Our target is a MerR family transcriptional regulator from Staphylococcus. The site is a largely helical, arginine-rich surface with a short strand alongside.

Here is the target: MLNHGYFTPNEVSKVTSVSTRTLRYYHEIGLLVPSYIDANGYRYYHSQDITKLQTILFLRQLNLSLENIQDYFQQSITDKNAILEENYAQIIHQRNHLNQIIDYLNHHLINHRNEEINMDKFNQFDVNEQYDKEAALKYGDTDYYQSYKDNRTQWFYNKLD

And our starting minibinder, 87 residues long: MKKVKLSEKQIKYLEKQLEEIKKKPFGDSEFGKKKKKLAIEYAKEYLELKNKTFESEEEADKYIESMKNDYKEEFEEVEKKEKKENS

Modelled complex:
């Protein structure tokens, strides 16, 4: 039971921080079915079930719905990667937006601390991010685009002076 | 395949379990707060169960026993930690 490669719902909950109520729900909808269910209905998870749960939690962080996560597990490796690629691009966009916020705040706090923040200047950083995304869609394999991306951080720090 | 709701027998069983939990003093400690939170979660899941359908009465019984055991084990874990800290 406990020390034979099987885990109770409470043991899974401790490791993953997922409530036993959520584990019952995932079982009910077929998303995560325990590897063994005894005659009394008591549920036992194997280590591979915990790995699958960790995958479910990761896909939830990518904002996939539970329905989409169920579909994900039924897909070929190629189709799984297509789903991941779509969500990867969205996550990269969010990261890049946060980086532009950080870069603007750093510039403001160094050079303009006694002024109000300037949304026209901030929006200029957003426009550059969108231009980079459009350029990647049109010119992603060219040496020009890679050279441009490498130089934009230097451009920002040169303006600080 | 005909789906069923909880029977009157199953409902009375769950109500008896809830009533026994209500009688327990929880106290004001961190352990008491944890036990109170568990009791509230159990009551919430019980209320949802009244609206749930099952493939059979046997499947409903298995669900109820699994749910009860999960909460029982979690309650016992909190009480075990409480005894260690007080000893």
């Amino acid at each position: 039971m406990l020390n034979h490669g099987y885990f109770t719902p409470n043991e899974v909950s401790k490791v993953t921080s997922v409530s036993t109520r959520t584990l019952r729900y995932y079982h009910e909808i077929g998303l995560l079915v325990p590897s063994y269910i005894d005659a009394n209905g008591y549920r036992y998870y194997h280590s591979q079930d915990i790995t699958k749960l960790q995958t479910i939690l990761f896909l939830r962080q990518l904002n996939l719905s539970l329905e989409n996560i169920q579909d994900y597990f039924q897909q070929s490796i190629t189709d799984k990667n297509a789903i991941l690629e779509e969500n990867y691009a969205q996550i990269i966009h969010q990261r890049n937006h946060l980086n532009q916020i950080i870069d603007y705040l750093n510039h403001h706090l160094i050079n303009h601390r006694n002024e109000e923040i300037n949304m026209d200047k901030f929006n200029q950083f957003d426009v550059n991010e969108q231009y980079d995304k459009e350029a990647a869609l049109k010119y992603g394999d060219t040496d020009y685009y890679q050279s441009y991306k490498d130089n934009r951080t230097q451009w920002f720090y040169n303006k600080l002076d | 395949m005909k789906k069923v709701k909880l029977s009157e027998k199953q409902i009375k069983y769950l109500e008896k379990q809830l009533e026994e939990i209500k009688k327990k003093p929880f106290g004001d400690s961190e352990f008491g707060k944890k036990k109170k939170k568990l009791a509230i979660e159990y009551a919430k899941e019980y209320l949802e169960l009244k609206n749930k359908t099952f493939e059979s009465e046997e499947e409903a019984d298995k669900y109820i026993e699994s749910m009860k055991n999960d909460y029982k084990e979690e309650f016992e874990e909190v009480e075990k930690k409480e005894k260690k800290e007080n000893s």

Nothing here has been measured; structures and outcomes alike are computed.

From the binder's second helix, Glu45 and Glu48 pair with target Arg24 and Arg21, respectively. Its third helix supplies most of the interface, with Asp70 bridging target Arg24 and Arg43. Each candidate mutates the best binder so far, the baseline, and is compared with it.

## Candidate 1

We begin with Ser66Leu/Asn69Asp, in the third helix. The serine hydrogen-bonds to target Arg43 and the Gly41 backbone; the asparagine rests against target Tyr42.

Computed binding goes down sharply, with no reliable pose. Leucine cannot make serine's side-chain hydrogen bonds, which may contribute.

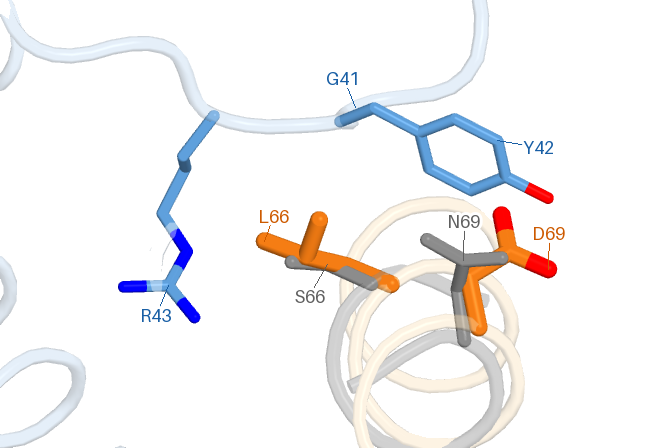
Ser66Leu/Asn69Asp overlaid on the baseline pose, with old side chains gray, new ones orange, and target Gly41, Tyr42 and Arg43 blue. Only one of the repeated predictions is pictured each time, with dashes for its possible hydrogen bonds; the text counts only contacts that most of the models share.

## Candidate 2

Next comes Lys52Arg/Glu77Leu. The lysine, in a loop, pairs with target Glu28, and the third-helix glutamate with target Lys14.

Predicted affinity decreases greatly, and the binder's placement is uncertain. Arginine keeps its position's charge, so losing the glutamate seems the likelier cause.

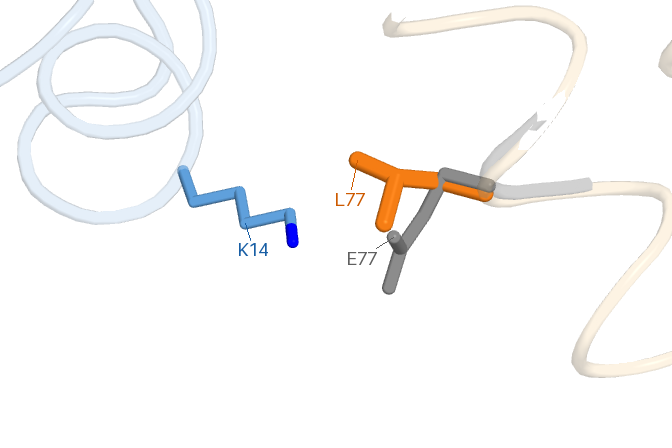
Glu77Leu on the baseline pose, beside target Lys14.

## Candidate 3

In Glu45Gln/Glu73His, the first glutamate lies against target Arg21 and pairs with Arg24; the second hydrogen-bonds to target Asn10.

This candidate underperforms badly in silico. Its contacts are unresolved, but neutral glutamine presumably suits those arginines less well.

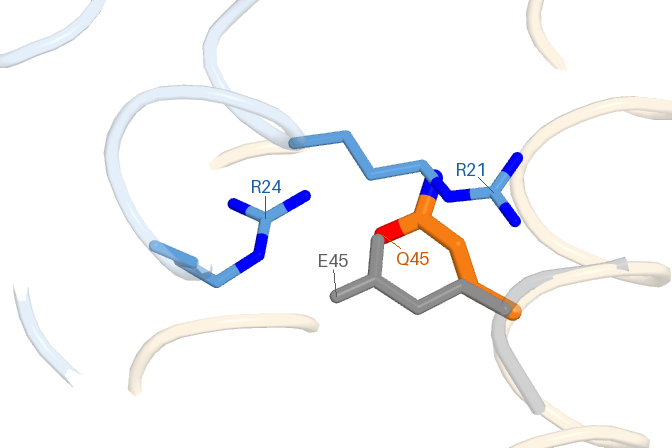
Glu45Gln on the baseline pose, with target Arg21 and Arg24.

## Candidate 4

Now take Glu65Val/Asn69Gln, facing the target's strand. The glutamate only grazes target Asn40 and Tyr42, while the asparagine leans on that tyrosine.

Predicted binding is improved, and both mutations enter the baseline. Val65 settles against target Gly41 and Tyr42. Gln69 contacts target Pro9 and Tyr42 and hydrogen-bonds to the Arg43 backbone. Nearby, binder Ser66 trades its earlier hydrogen bonds for a backbone one to target Arg43. Valine's nonpolar surface and glutamine's longer reach could each help.

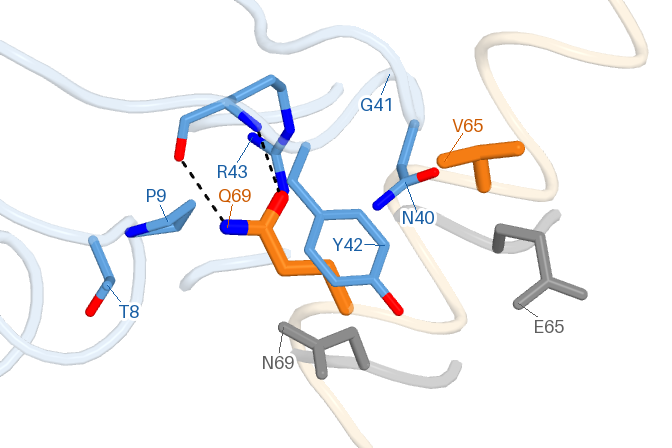
Glu65Val/Asn69Gln among target Pro9, Gly41, Tyr42 and Arg43.

## Candidate 5

Met67Leu/Asp70Tyr sits mid-interface. The methionine touches target Arg24; the aspartate bridges target Arg24 and Arg43 and contacts Pro9, Asn10 and Thr20.

The pair is predicted to impair binding severely, leaving no trustworthy complex. A bulky, neutral ring probably cannot replace a compact acid between arginines.

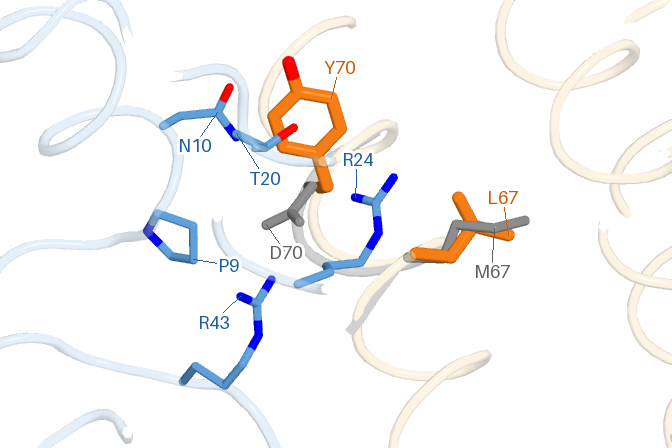
Met67Leu/Asp70Tyr on the baseline pose, near target Thr20, Arg24 and Arg43.

## Candidate 6

Glu48Lys/Tyr71Ser replaces the salt-bridge partner of target Arg21 and a tyrosine that skims target Arg24.

Computed binding goes far down, and the geometry is doubtful. Lysine facing arginine would plausibly turn attraction into repulsion.

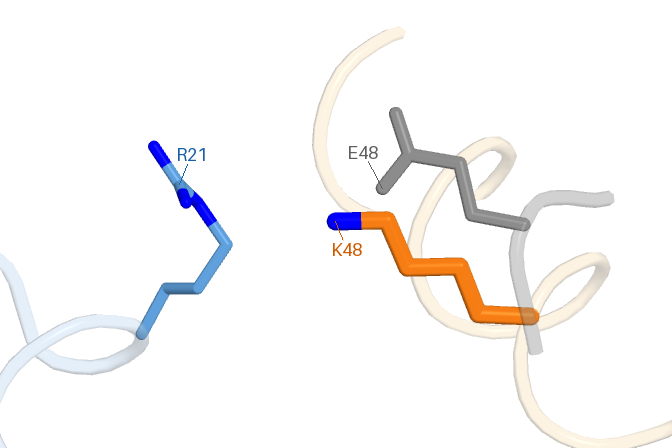
Glu48Lys beside target Arg21.

## Candidate 7

Consider Met67Leu/Gln69Asp. The methionine lies on target Arg24, and the glutamine reaches target Pro9, Tyr42 and the Arg43 backbone.

Predicted binding is greatly reduced, without a dependable pose. Aspartate may be too short to reach that backbone, though leucine could also be responsible.

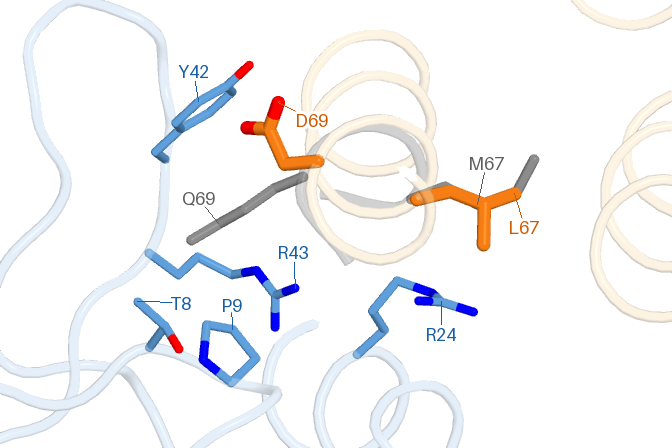
Met67Leu/Gln69Asp on the baseline pose, with target Pro9, Arg24, Tyr42 and Arg43.

## Candidate 8

Earlier in the third helix, we have Lys62Met/Tyr63Phe. The lysine has no lasting partner, and the tyrosine rests on target Arg24.

Predicted affinity increases, so both mutations carry forward. Phe63 lies against target Glu28, and Met62 brushes target His27. Elsewhere, binder Glu45 gains a salt bridge to target Arg21, and the binder's Tyr42 and Ser66 hydrogen-bond to target Thr20 and Arg43, respectively. Some contacts with target Thr8, Pro9 and Asn10 disappear. Perhaps the less polar pair lets the helix reseat; neither mutation is tested alone.

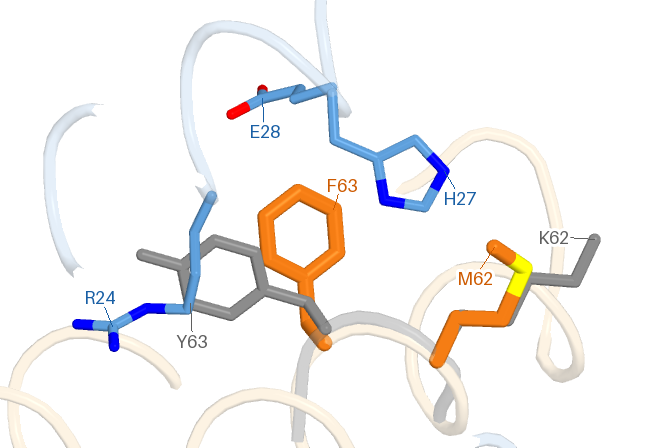
Lys62Met/Tyr63Phe with target Arg24, His27 and Glu28.

## Candidate 9

Next is Ser66Ala/Gln69Leu. The serine touches target Arg24 and hydrogen-bonds to Arg43, whose backbone bonds with the glutamine.

In silico, this underperforms by a wide margin and cannot be placed reliably. Neither new side chain can hydrogen-bond, a likely cost here.

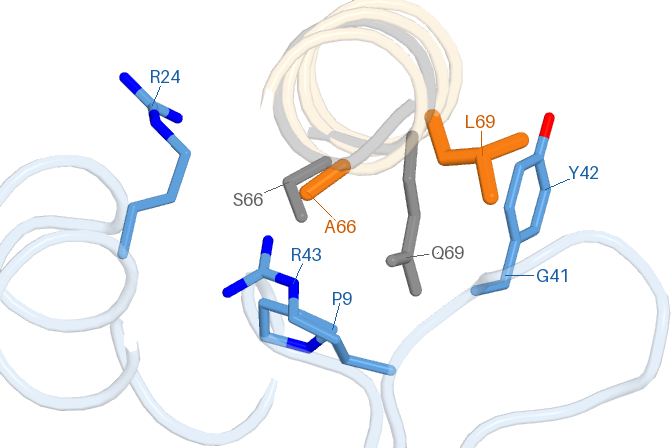
Ser66Ala/Gln69Leu on the baseline pose, near target Arg24, Tyr42 and Arg43.

## Candidate 10

Glu48Trp/Asp70Leu exchanges acids for hydrophobic residues. The glutamate pairs with target Arg21, the aspartate with target Arg24 and Arg43.

We see a large decrease in predicted affinity and no convincing pose, probably because these arginines lose charged partners.

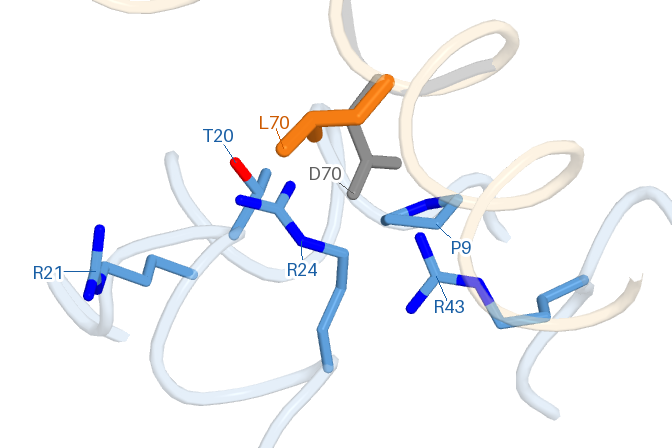
Asp70Leu on the baseline pose, among target Thr20, Arg21, Arg24 and Arg43.

## Candidate 11

What about Val65Ile/Glu73Lys? The valine covers target Gly41 and Tyr42, and the glutamate now rests against target Thr8.

Computed binding goes down steeply, and the arrangement is unclear. Extra bulk or reversed charge might matter, but the contacts don't settle it.

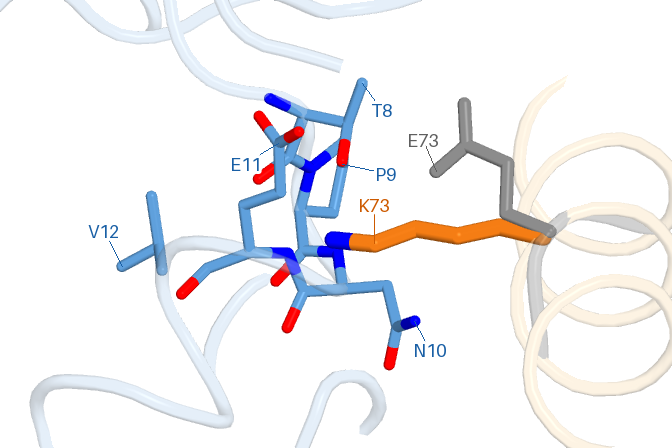
Glu73Lys on the baseline pose, near target Thr8, Asn10 and Glu11.

## Candidate 12

In Ser66Arg/Glu74Gln, the serine sits against target Arg24 and Arg43; the glutamate touches target Asn10 and hydrogen-bonds to Thr20.

Predicted binding is much reduced, with no credible complex. Another arginine would probably crowd and repel the target's own.

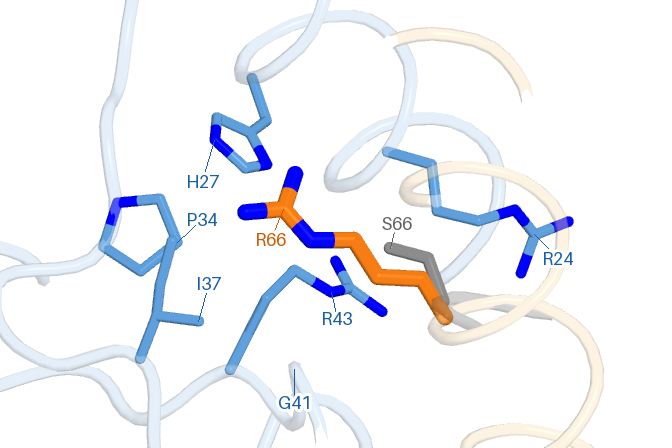
Ser66Arg on the baseline pose, with target Arg24, His27 and Arg43.

## Candidate 13

Asp70Tyr/Glu77Ser changes the aspartate bridging target Arg24 and Arg43, and the glutamate engaging target Asn10 and Lys14.

Together they are predicted to impair binding heavily. New contacts can't be assigned, but lost charge pairing is a reasonable explanation.

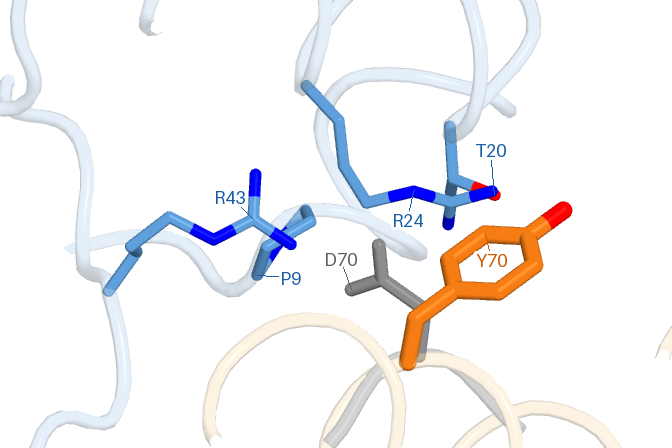
Asp70Tyr on the baseline pose, beside target Pro9, Thr20, Arg24 and Arg43.

## Candidate 14

With Glu45Tyr/Glu73His, the first glutamate pairs with target Arg21 and Arg24, and the second touches target Thr8.

Predicted affinity decreases sharply, and the pose is uncertain. Losing the acid at 45 may be why, although both candidates that remove it also carry Glu73His.

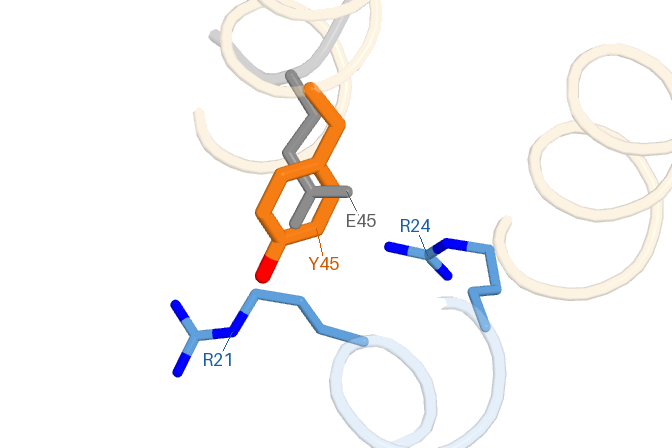
Glu45Tyr with target Arg21 and Arg24.

## Candidate 15

Now Met62Ile/Glu74Arg. The methionine lightly touches target His27, while the glutamate contacts target Asn10 and Thr20.

This strongly underperforms in silico, with no secure placement. An added positive charge may be unwelcome near this basic surface, and branched isoleucine may suit the helix less.

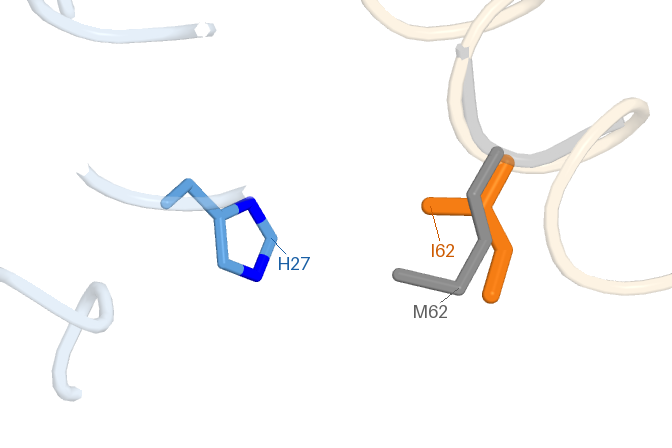
Met62Ile on the baseline pose, beside target His27.

## Candidate 16

Glu59Lys/Ser66Asp also lies in the third helix. The glutamate has no consistent target partner; the serine touches target Arg24 and hydrogen-bonds to Arg43.

Computed binding goes up, and both mutations stay. Asp66 still lies against those arginines, adding a salt bridge to target Arg43 and a hydrogen bond to His27. Lys59 only grazes target Glu28, which binder Phe54 now contacts. The added acid looks the likelier contributor, though it is never isolated.

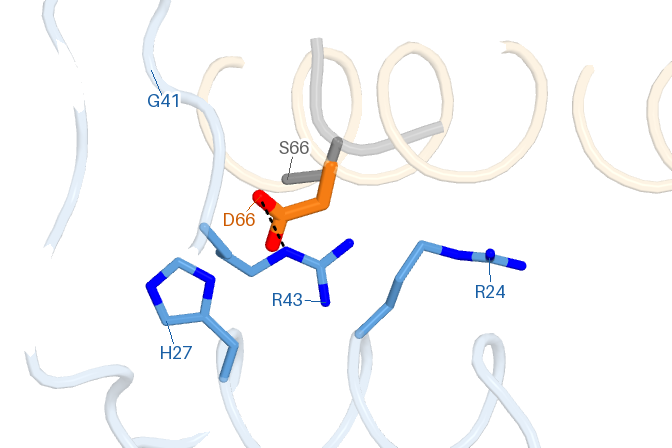
Ser66Asp among target Arg24, His27, Gly41 and Arg43.

## What this target wants

Candidate 16 is the overall best, far outperforming the start in silico. It carries Glu59Lys/Lys62Met/Tyr63Phe/Glu65Val/Ser66Asp/Asn69Gln.

Its sequence is: MKKVKLSEKQIKYLEKQLEEIKKKPFGDSEFGKKKKKLAIEYAKEYLELKNKTFESEEKADMFIVDMKQDYKEEFEEVEKKEKKENS

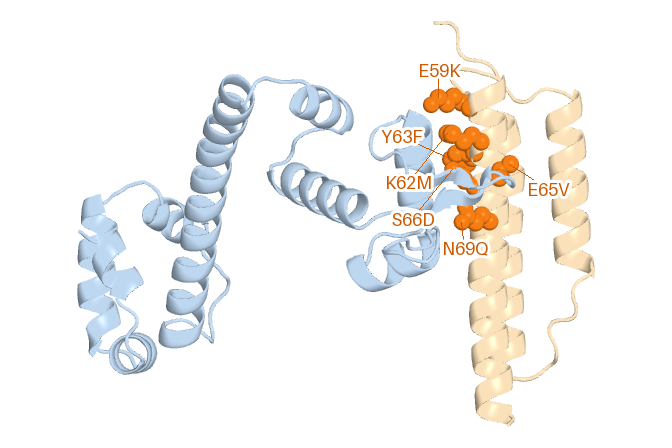
The final complex, target pale blue and binder pale orange, with side chains that differ from the start as orange spheres.

The predictions favor acids facing the target's basic residues: binder Glu45 and Glu48 at target Arg24 and Arg21, binder Asp66 and Asp70 at target Arg24 and Arg43, and binder Glu77 at target Lys14.

Around that charged center, they favor nonpolar side chains, with binder Met62 and Phe63 near target His27 and Glu28, and binder Val65 on the strand. Binder position 69 appears to want a polar side chain long enough to reach the target's backbone, as glutamine does.

They argue against removing or reversing interface acids, placing bulky or positive residues at binder position 66, and stripping hydrogen bonds from 66 and 69. Since every mutation comes paired with another, each single-position preference remains an inference.